# Designing a nanobody against an HMA domain

The target is a protein containing a heavy-metal-associated (HMA) domain. The site considered here spans a helix, a neighbouring strand and the loop after that strand.

Target sequence: METTTYPVTGMTCGHCVTSVTAEVSRIPGVTDVAVDLAGGTVTVSADRAIDRETVRAAVDEAGYELGGAS

Starting binder: QLQLVESGGGLVQAGGSMRLSCAASGTEDIFFWGWHRQAPGKQRELVARIILTYAYYDDSVKGRFTISRDNTKNTVYLQMNSLKVEDTAVYYCAAATPGDSYRLSDFAYWGQGTQVTVSS

The two are predicted to dock like this:
């Protein structure tokens, strides 16, 4: 099981995060998705390694932007 | 406050079909729904989950079970086809509501459970 936390910009309300959760949950291998609205992060749990670009594309499809670290 | 009430369980022969329903009462918005099951002596496991229009299924039920929701009735359904004896379990409806943090595994509300028994 792999768990990775990504920063996400543009999430401002609870209903706004539904799309991020839904799109990321479609990624093959993803077993759990956690969104921290106050912290501006999404944490992806999967039964396999998930490519960062795949997560970025899902977040972008939801209308938000996967942020970079540092 | 949110209350979940399951219905539709019972006894069915292997190969048969059954539809479970779960209605929510209360004033809270529902973020996503899940169906879980627990067989005797085993851990409760996620069977299916739906968020918006996107459904997830455990590998053991893919192609046989279908989760759906009716937002106008605040109700989620689980259509179970081609039932097997190993599908015998108590089935629990679960729901999550919006908050500061959201997890697909973090169901805030649970029903009482409905028994499904599949006989050979």
């Amino acid at each position: 099981m792999e768990t990775t936390t990504y920063p996400v910009t543009g999430m401002t309300c609870g209903h706004c995060v539904t799309s991020v959760t839904a799109e990321v949950s479609r990624i093959p291998g993803v077993t759990d998705v956690a969104v921290d609205l106050a912290g501006g992060t999404v944490t992806v749990s999967a039964d396999r390694a998930i490519d960062r670009e795949t997560v970025r594309a899902a977040v972008d499809e939801a209308g938000y932007e996967l942020g970079g670290a540092s | 406050q949110l209350q979940l009430v399951e219905s539709g369980g019972g006894l069915v022969q292997a190969g048969g079909s059954m539809r479970l329903s779960c209605a929510a009462s209360g004033t809270e918005d529902i973020f996503f729904w899940g169906w879980h099951r627990q067989a005797p002596g085993k851990q409760r496991e996620l069977v299916a989950r739906i968020i918006l229009t996107y459904a997830y299924y455990d590998d053991s039920v893919k192609g046989r079970f279908t989760i759906s929701r009716d937002n106008t009735k605040n109700t989620v359904y689980l259509q179970m086809n081609s039932l097997k004896v190993e599908d015998t379990a108590v089935y629990y409806c679960a729901a999550a509501t919006p908050g500061d943090s959201y997890r697909l595994s973090d169901f805030a509300y649970w029903g009482q459970g409905t028994q499904v028994t599949v006989s050979s």

The binder is a nanobody with recognition loops CDR1, CDR2 and CDR3, numbered sequentially along its chain. All structures and binding outcomes here are computed predictions, not laboratory measurements.

## Trial 1

Problem: The starting design has no reliable placement on the target. Is a variant with Y54E in CDR2 and S101K and R103I in CDR3 worth pursuing?

Solution: No, it is predicted to bind worse. Its placement is also uncertain, so contacts cannot explain why.

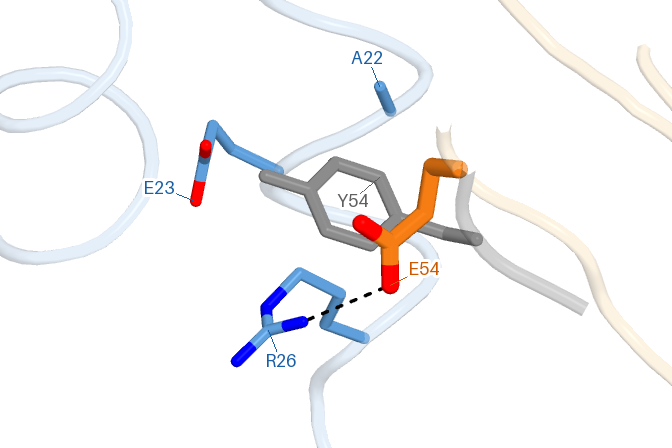
Y54E, with the old side chain gray, the new one orange and target Ala22, Glu23 and Arg26 blue. In every panel, a dashed line is a polar contact in that particular model; a bond that most other predictions lack is treated as absent in the text.

## Trial 2

Problem: Suppose I51L in CDR2 and P98N and Y102W in CDR3 are introduced. What happens to binding?

Solution: It is expected to weaken. No dependable pose emerges, and the starting design stays.

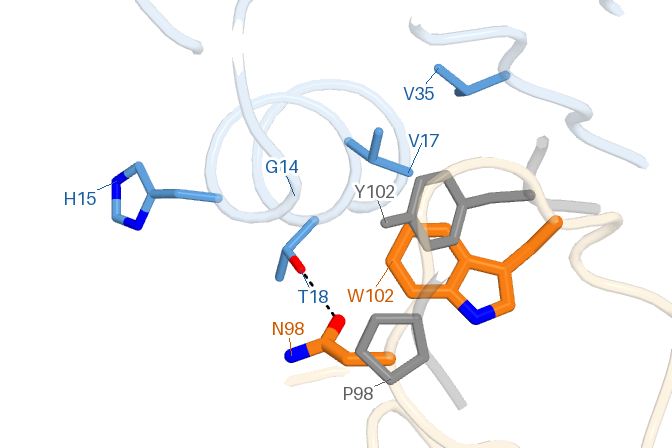
Y102W and P98N with target Gly14, His15, Val17, Thr18 and Val35.

## Trial 3

Problem: Compare a variant carrying F31A in CDR1 and Y102L in CDR3 with the running best. Which binds more tightly?

Solution: The variant, by a large predicted margin, and it becomes the running best. Leu102 rests against target Val17 and Thr21 and forms a backbone hydrogen bond with Val35, while binder Ala31 grazes target Thr18. Smaller side chains may let the loops settle, though neither substitution is tested alone.

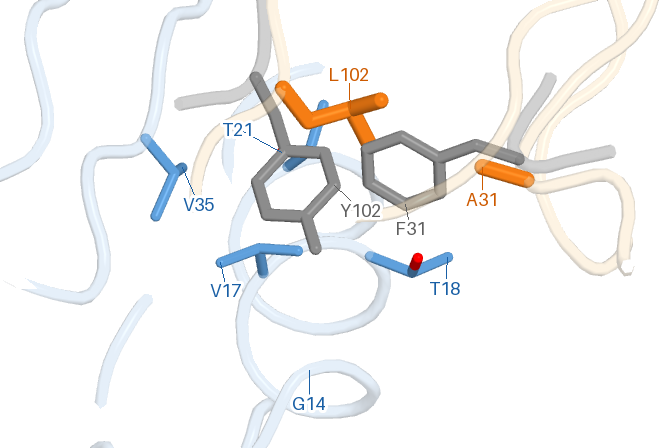
Y102L and F31A with target Val17, Thr18, Thr21 and Val35.

## Trial 4

Problem: In CDR3, Asp100 pairs backbones with target Leu37, Leu102 meets the helix, and Ser105 hydrogen-bonds to target Asp32. How do D100I, L102Q and S105H fare together?

Solution: Far worse, in the prediction. Ile100 adds packing against target Leu37, His105 bonds to target Asp32, and Gln102 bonds to target Thr18 and Thr21. Burying a polar amide in leucine's place may cost more than those bonds repay.

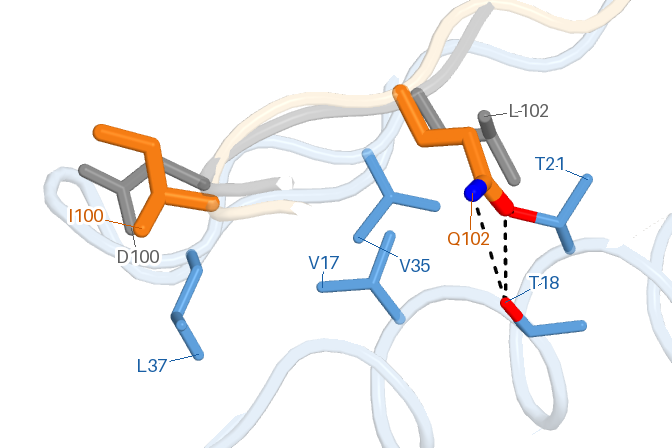
L102Q and D100I with target Val17, Thr18, Thr21 and Leu37.

## Trial 5

Problem: Pro98 in CDR3 only brushes target Gly14 and Thr18. Would P98V be an upgrade?

Solution: Yes, a predicted upgrade, and it is kept. Val98 nestles against target Gly14 and His15, while binder Asp100 and Leu102 gain packing with target Leu37 and Thr18, respectively. Removing proline's constraint may let the loop sit closer.

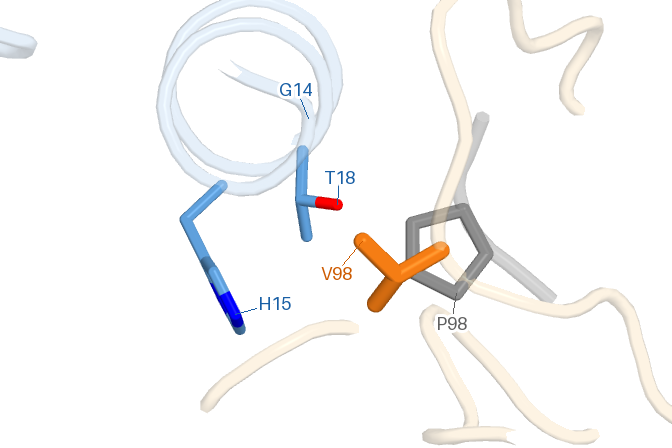
P98V with target Gly14, His15 and Thr18.

## Trial 6

Problem: Ser105 in CDR3 hydrogen-bonds to target Asp32 through both backbone and side chain. Evaluate S105H alone.

Solution: It is predicted to underperform the running best. His105 touches and bonds to target Asp32, but the backbone bond disappears, as does Leu102's packing with target Thr18. Compact serine probably fits this geometry better.

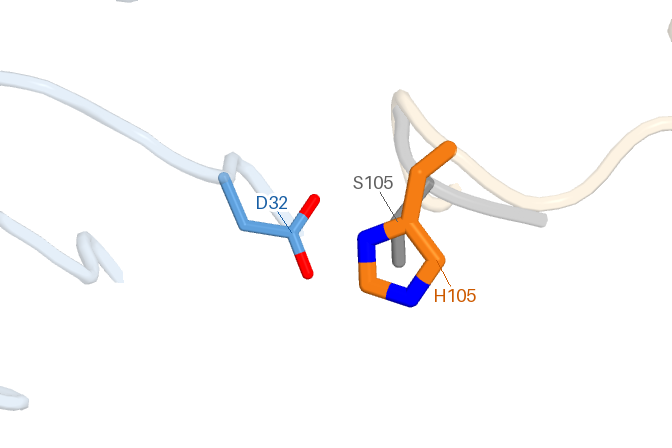
S105H with target Asp32.

## Trial 7

Problem: CDR2's Tyr54 lies against target Ala22, Glu23 and Arg26, hydrogen-bonding to Glu23. In CDR3, Asp100 meets target Leu37 and Ser101 makes only glancing contacts. Is a variant with Y54F, D100T and S101Y worth pursuing?

Solution: Yes, it is predicted to bind better, and all three carry forward. Phe54 keeps the packing without the hydrogen bond, Thr100 preserves the Leu37 contacts, and Tyr101 covers target Ala34 and Asp36. Binder Leu52 gains packing with target Thr18, while binder Arg103 loses it with target Asp32. Broader strand coverage may help, but the credit cannot be divided.

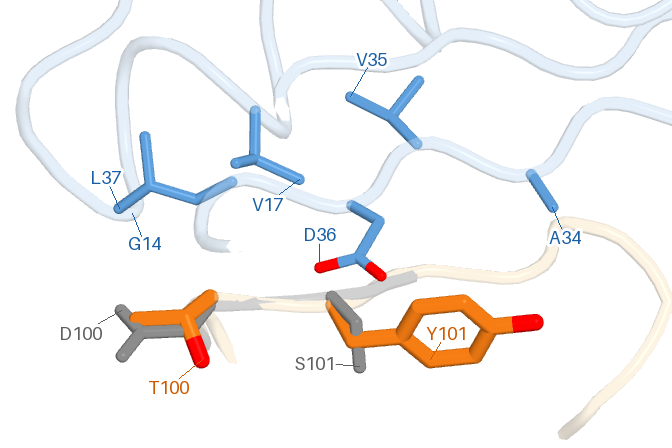
D100T and S101Y with target Ala34, Val35, Asp36 and Leu37.

## Trial 8

Problem: Tyr56 in CDR2 has no lasting target contact. Suppose Y56R is introduced. What happens to binding?

Solution: Little change is predicted, so Tyr56 stays. Arg56 hydrogen-bonds to the backbone of target Ser25, perhaps merely replacing a bond to water.

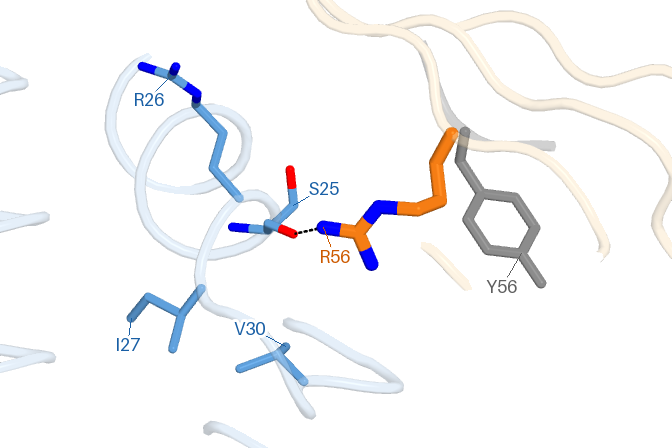
Y56R with target Ser25, Arg26, Ile27 and Val30.

## Trial 9

Problem: CDR2's Phe54 lies on the helix. CDR3's Leu104 touches target Thr21 and Val33, and its backbone bonds to Asp32 and Val33. Which binds more tightly, the running best or a variant with F54L and L104H?

Solution: The running best, by a wide predicted margin. The variant loses its reliable placement. Polar histidine may suit the space between helix and strand poorly, though losing the Phe54 ring could also matter.

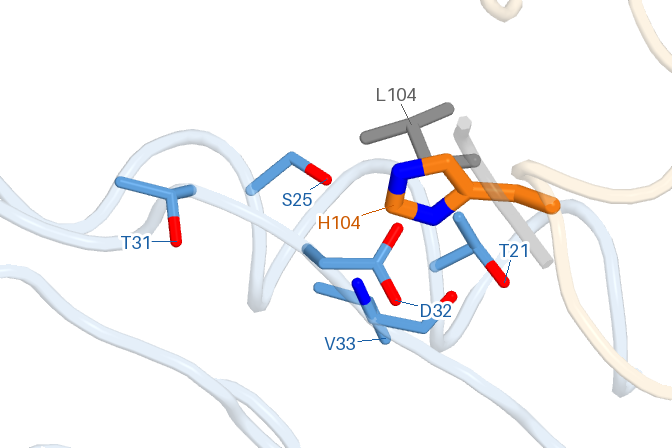
L104H with target Thr21, Ser25, Asp32 and Val33.

## Trial 10

Problem: Asp29 in CDR1 just reaches target His15. How does D29Y fare against the running best?

Solution: It is predicted to fare far worse. Tyr29 finds no consistent partner, and the contacts do not explain so large a drop.

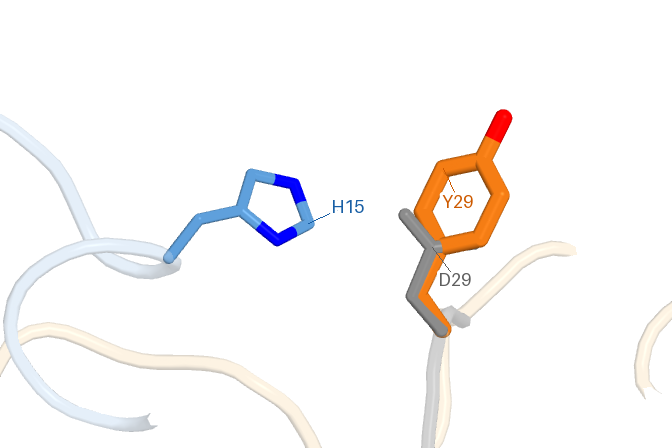
D29Y with target His15.

## Trial 11

Problem: In CDR3, Gly99 skims target Gly14 and Val17, and Tyr101 covers target Ala34 and Asp36. Would G99L with Y101N be an upgrade?

Solution: No, a predicted downgrade. Leu99 adds no packing, and Asn101 loses target Ala34. Leu102's packing with target Thr18 and Leu104's backbone bond to target Asp32 also vanish, suggesting that the loop shifts.

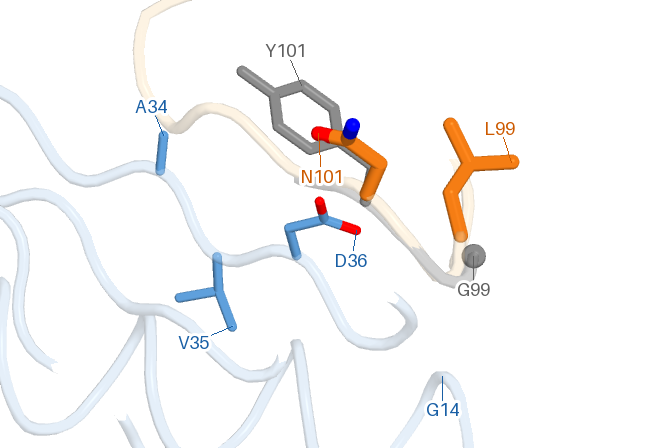
Y101N and G99L with target Gly14, Ala34, Val35 and Asp36.

## Trial 12

Problem: Gly99 in CDR3 contacts the helix only lightly. Evaluate G99I alone.

Solution: It is expected to underperform the running best by far. Ile99 still only skims the helix, and although Tyr101 gains packing with target Val35, Leu102 loses it with target Thr18. Glycine may permit a backbone shape that bulkier residues resist.

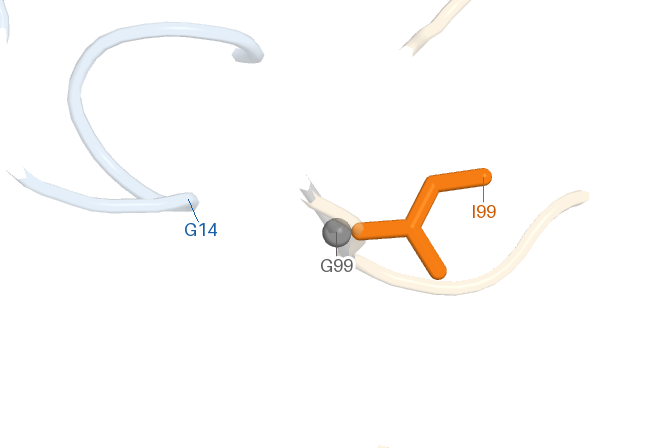
G99I with target Gly14.

## Trial 13

Problem: CDR2's Ile51 sits against target Thr18, Thr21 and Ala22, while CDR3's Leu102 and Leu104 bridge helix and strand. Is a variant with I51T, L102F and L104I worth pursuing?

Solution: No, its predicted binding is far worse, with no dependable pose. Both CDR3 replacements remain hydrophobic, so shape may matter there, but the smaller, polar Thr51 could equally be responsible.

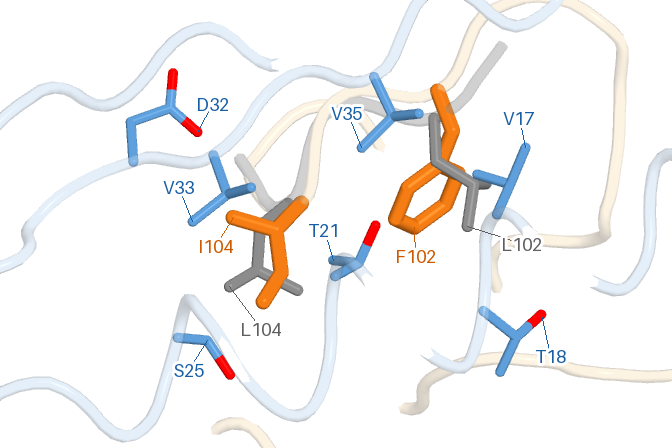
L102F and L104I with target Val17, Thr18, Thr21, Val33 and Val35.

## Trial 14

Problem: CDR1's Asp29 grazes target His15, and CDR3's Val98 rests on target Gly14 and His15. Suppose D29E and V98P are introduced. What happens to binding?

Solution: It is expected to weaken. Binder Glu29 gains a hydrogen bond to target His15, but Pro98 merely brushes target Thr18. Lost valine packing is the likely cause, consistent with trial 5.

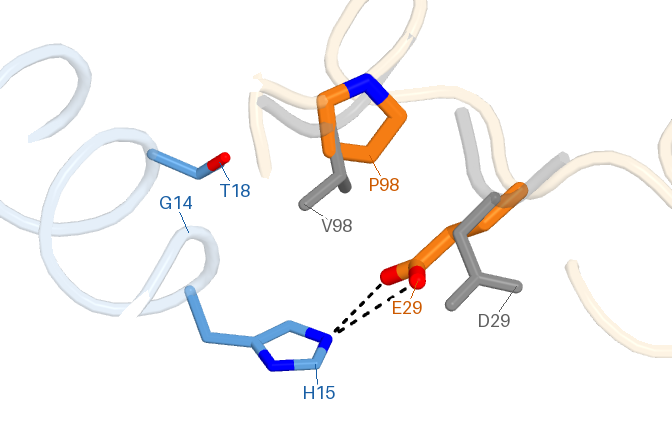
V98P and D29E with target Gly14, His15 and Thr18.

## Trial 15

Problem: CDR2's Ile51 rests on the helix, CDR3's Gly99 skims it, and Ser105 bonds to target Asp32. Which binds more tightly, the running best or a variant with I51Q, G99I and S105P?

Solution: The prediction strongly favors the running best and cannot place the variant reliably. G99I is already costly alone. Proline's lack of a backbone NH and glutamine's polarity may add to the damage.

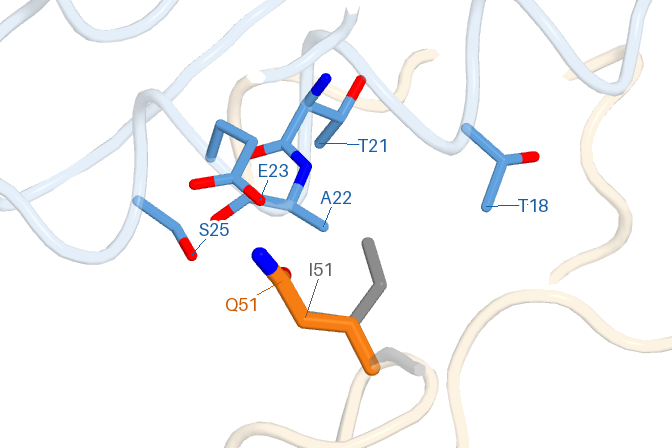
I51Q, laid onto the earlier design's pose, with target Thr18, Thr21 and Ala22.

## Trial 16

Problem: Ala31 in CDR1 scarcely reaches target Thr18. How does A31M fare?

Solution: Far worse, as modelled. Binder Met31 presses against target Thr18, while Leu102 loses that contact. The longer side chain may crowd CDR3, which would also fit the poor showing of designs with Phe31.

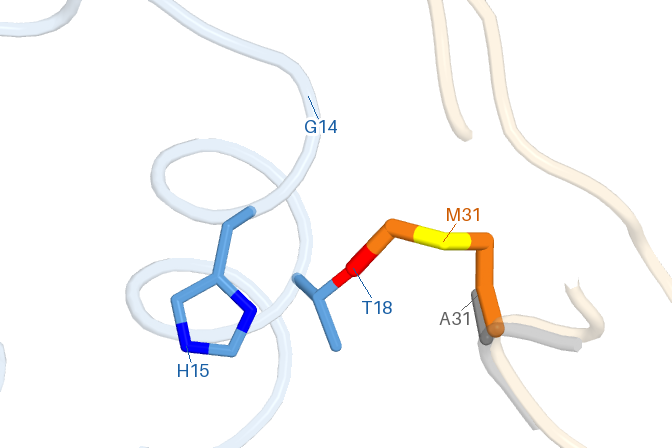
A31M with target Gly14, His15 and Thr18.

## Trial 17

Problem: In CDR3, Tyr101 and Leu104 line the target strand, and Arg103 touches target Ala34 and forms a salt bridge with Asp32. Would Y101M, R103N and L104M together be an upgrade?

Solution: No, a large predicted downgrade. Met101 keeps only target Asp36, and Asn103 loses the salt bridge. Met104 trades packing with target Thr21 for Ser25 and Asp32, and loses its backbone bond to Asp32. Any of these changes could contribute.

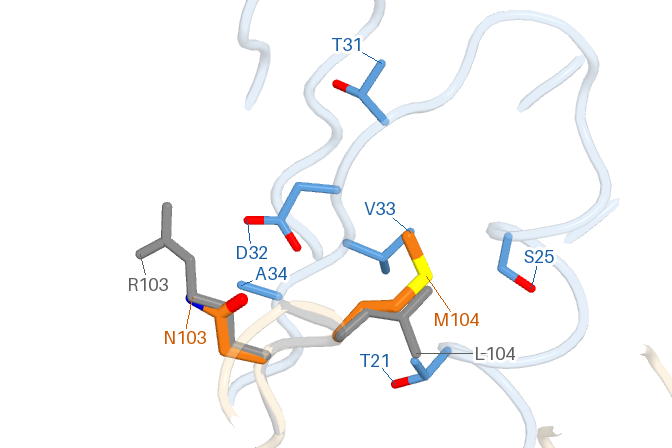
L104M and R103N with target Thr21, Ser25, Asp32, Val33 and Ala34.

## What this target wants

The overall best design comes from trial 7 and carries F31A, Y54F, P98V, D100T, S101Y and Y102L. It is predicted to bind far better than the start, with a confidently modelled interface.

Final sequence: QLQLVESGGGLVQAGGSMRLSCAASGTEDIAFWGWHRQAPGKQRELVARIILTFAYYDDSVKGRFTISRDNTKNTVYLQMNSLKVEDTAVYYCAAATVGTYLRLSDFAYWGQGTQVTVSS

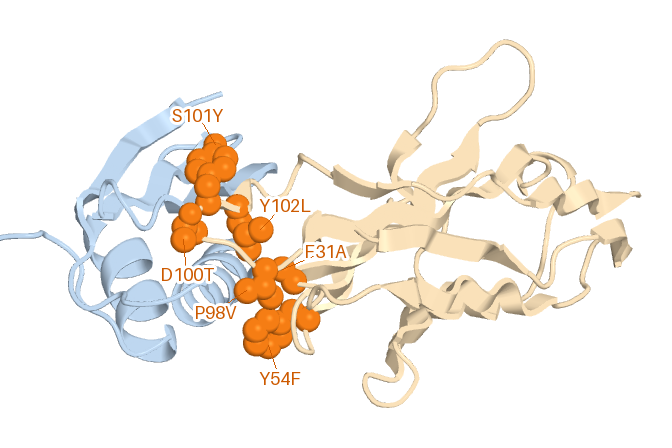
The final complex, with the target pale blue, the binder pale orange and side chains that differ from the start as orange spheres.

The predictions favor a CDR3 that runs along the target strand, with Thr100, Leu102 and Leu104 pairing backbones with target Leu37, Val35 and Val33. Both leucines also reach the helix, and aromatic Tyr101 covers the strand. Target Asp32 is met by positively charged Arg103 and small, hydrogen-bonding Ser105. Along the helix, the favored design offers hydrophobic side chains: Val98 at one end, then Ile51, Leu52 and Phe54.

The predictions disfavor bulk at binder positions 31 and 99, tyrosine at 29, proline at 98 and histidine at 105. Replacing Ile51, Leu102 or Leu104 also looks risky, although that evidence comes only from combined substitutions. An added contact is a poor bargain in these models when it disturbs the way CDR3 sits.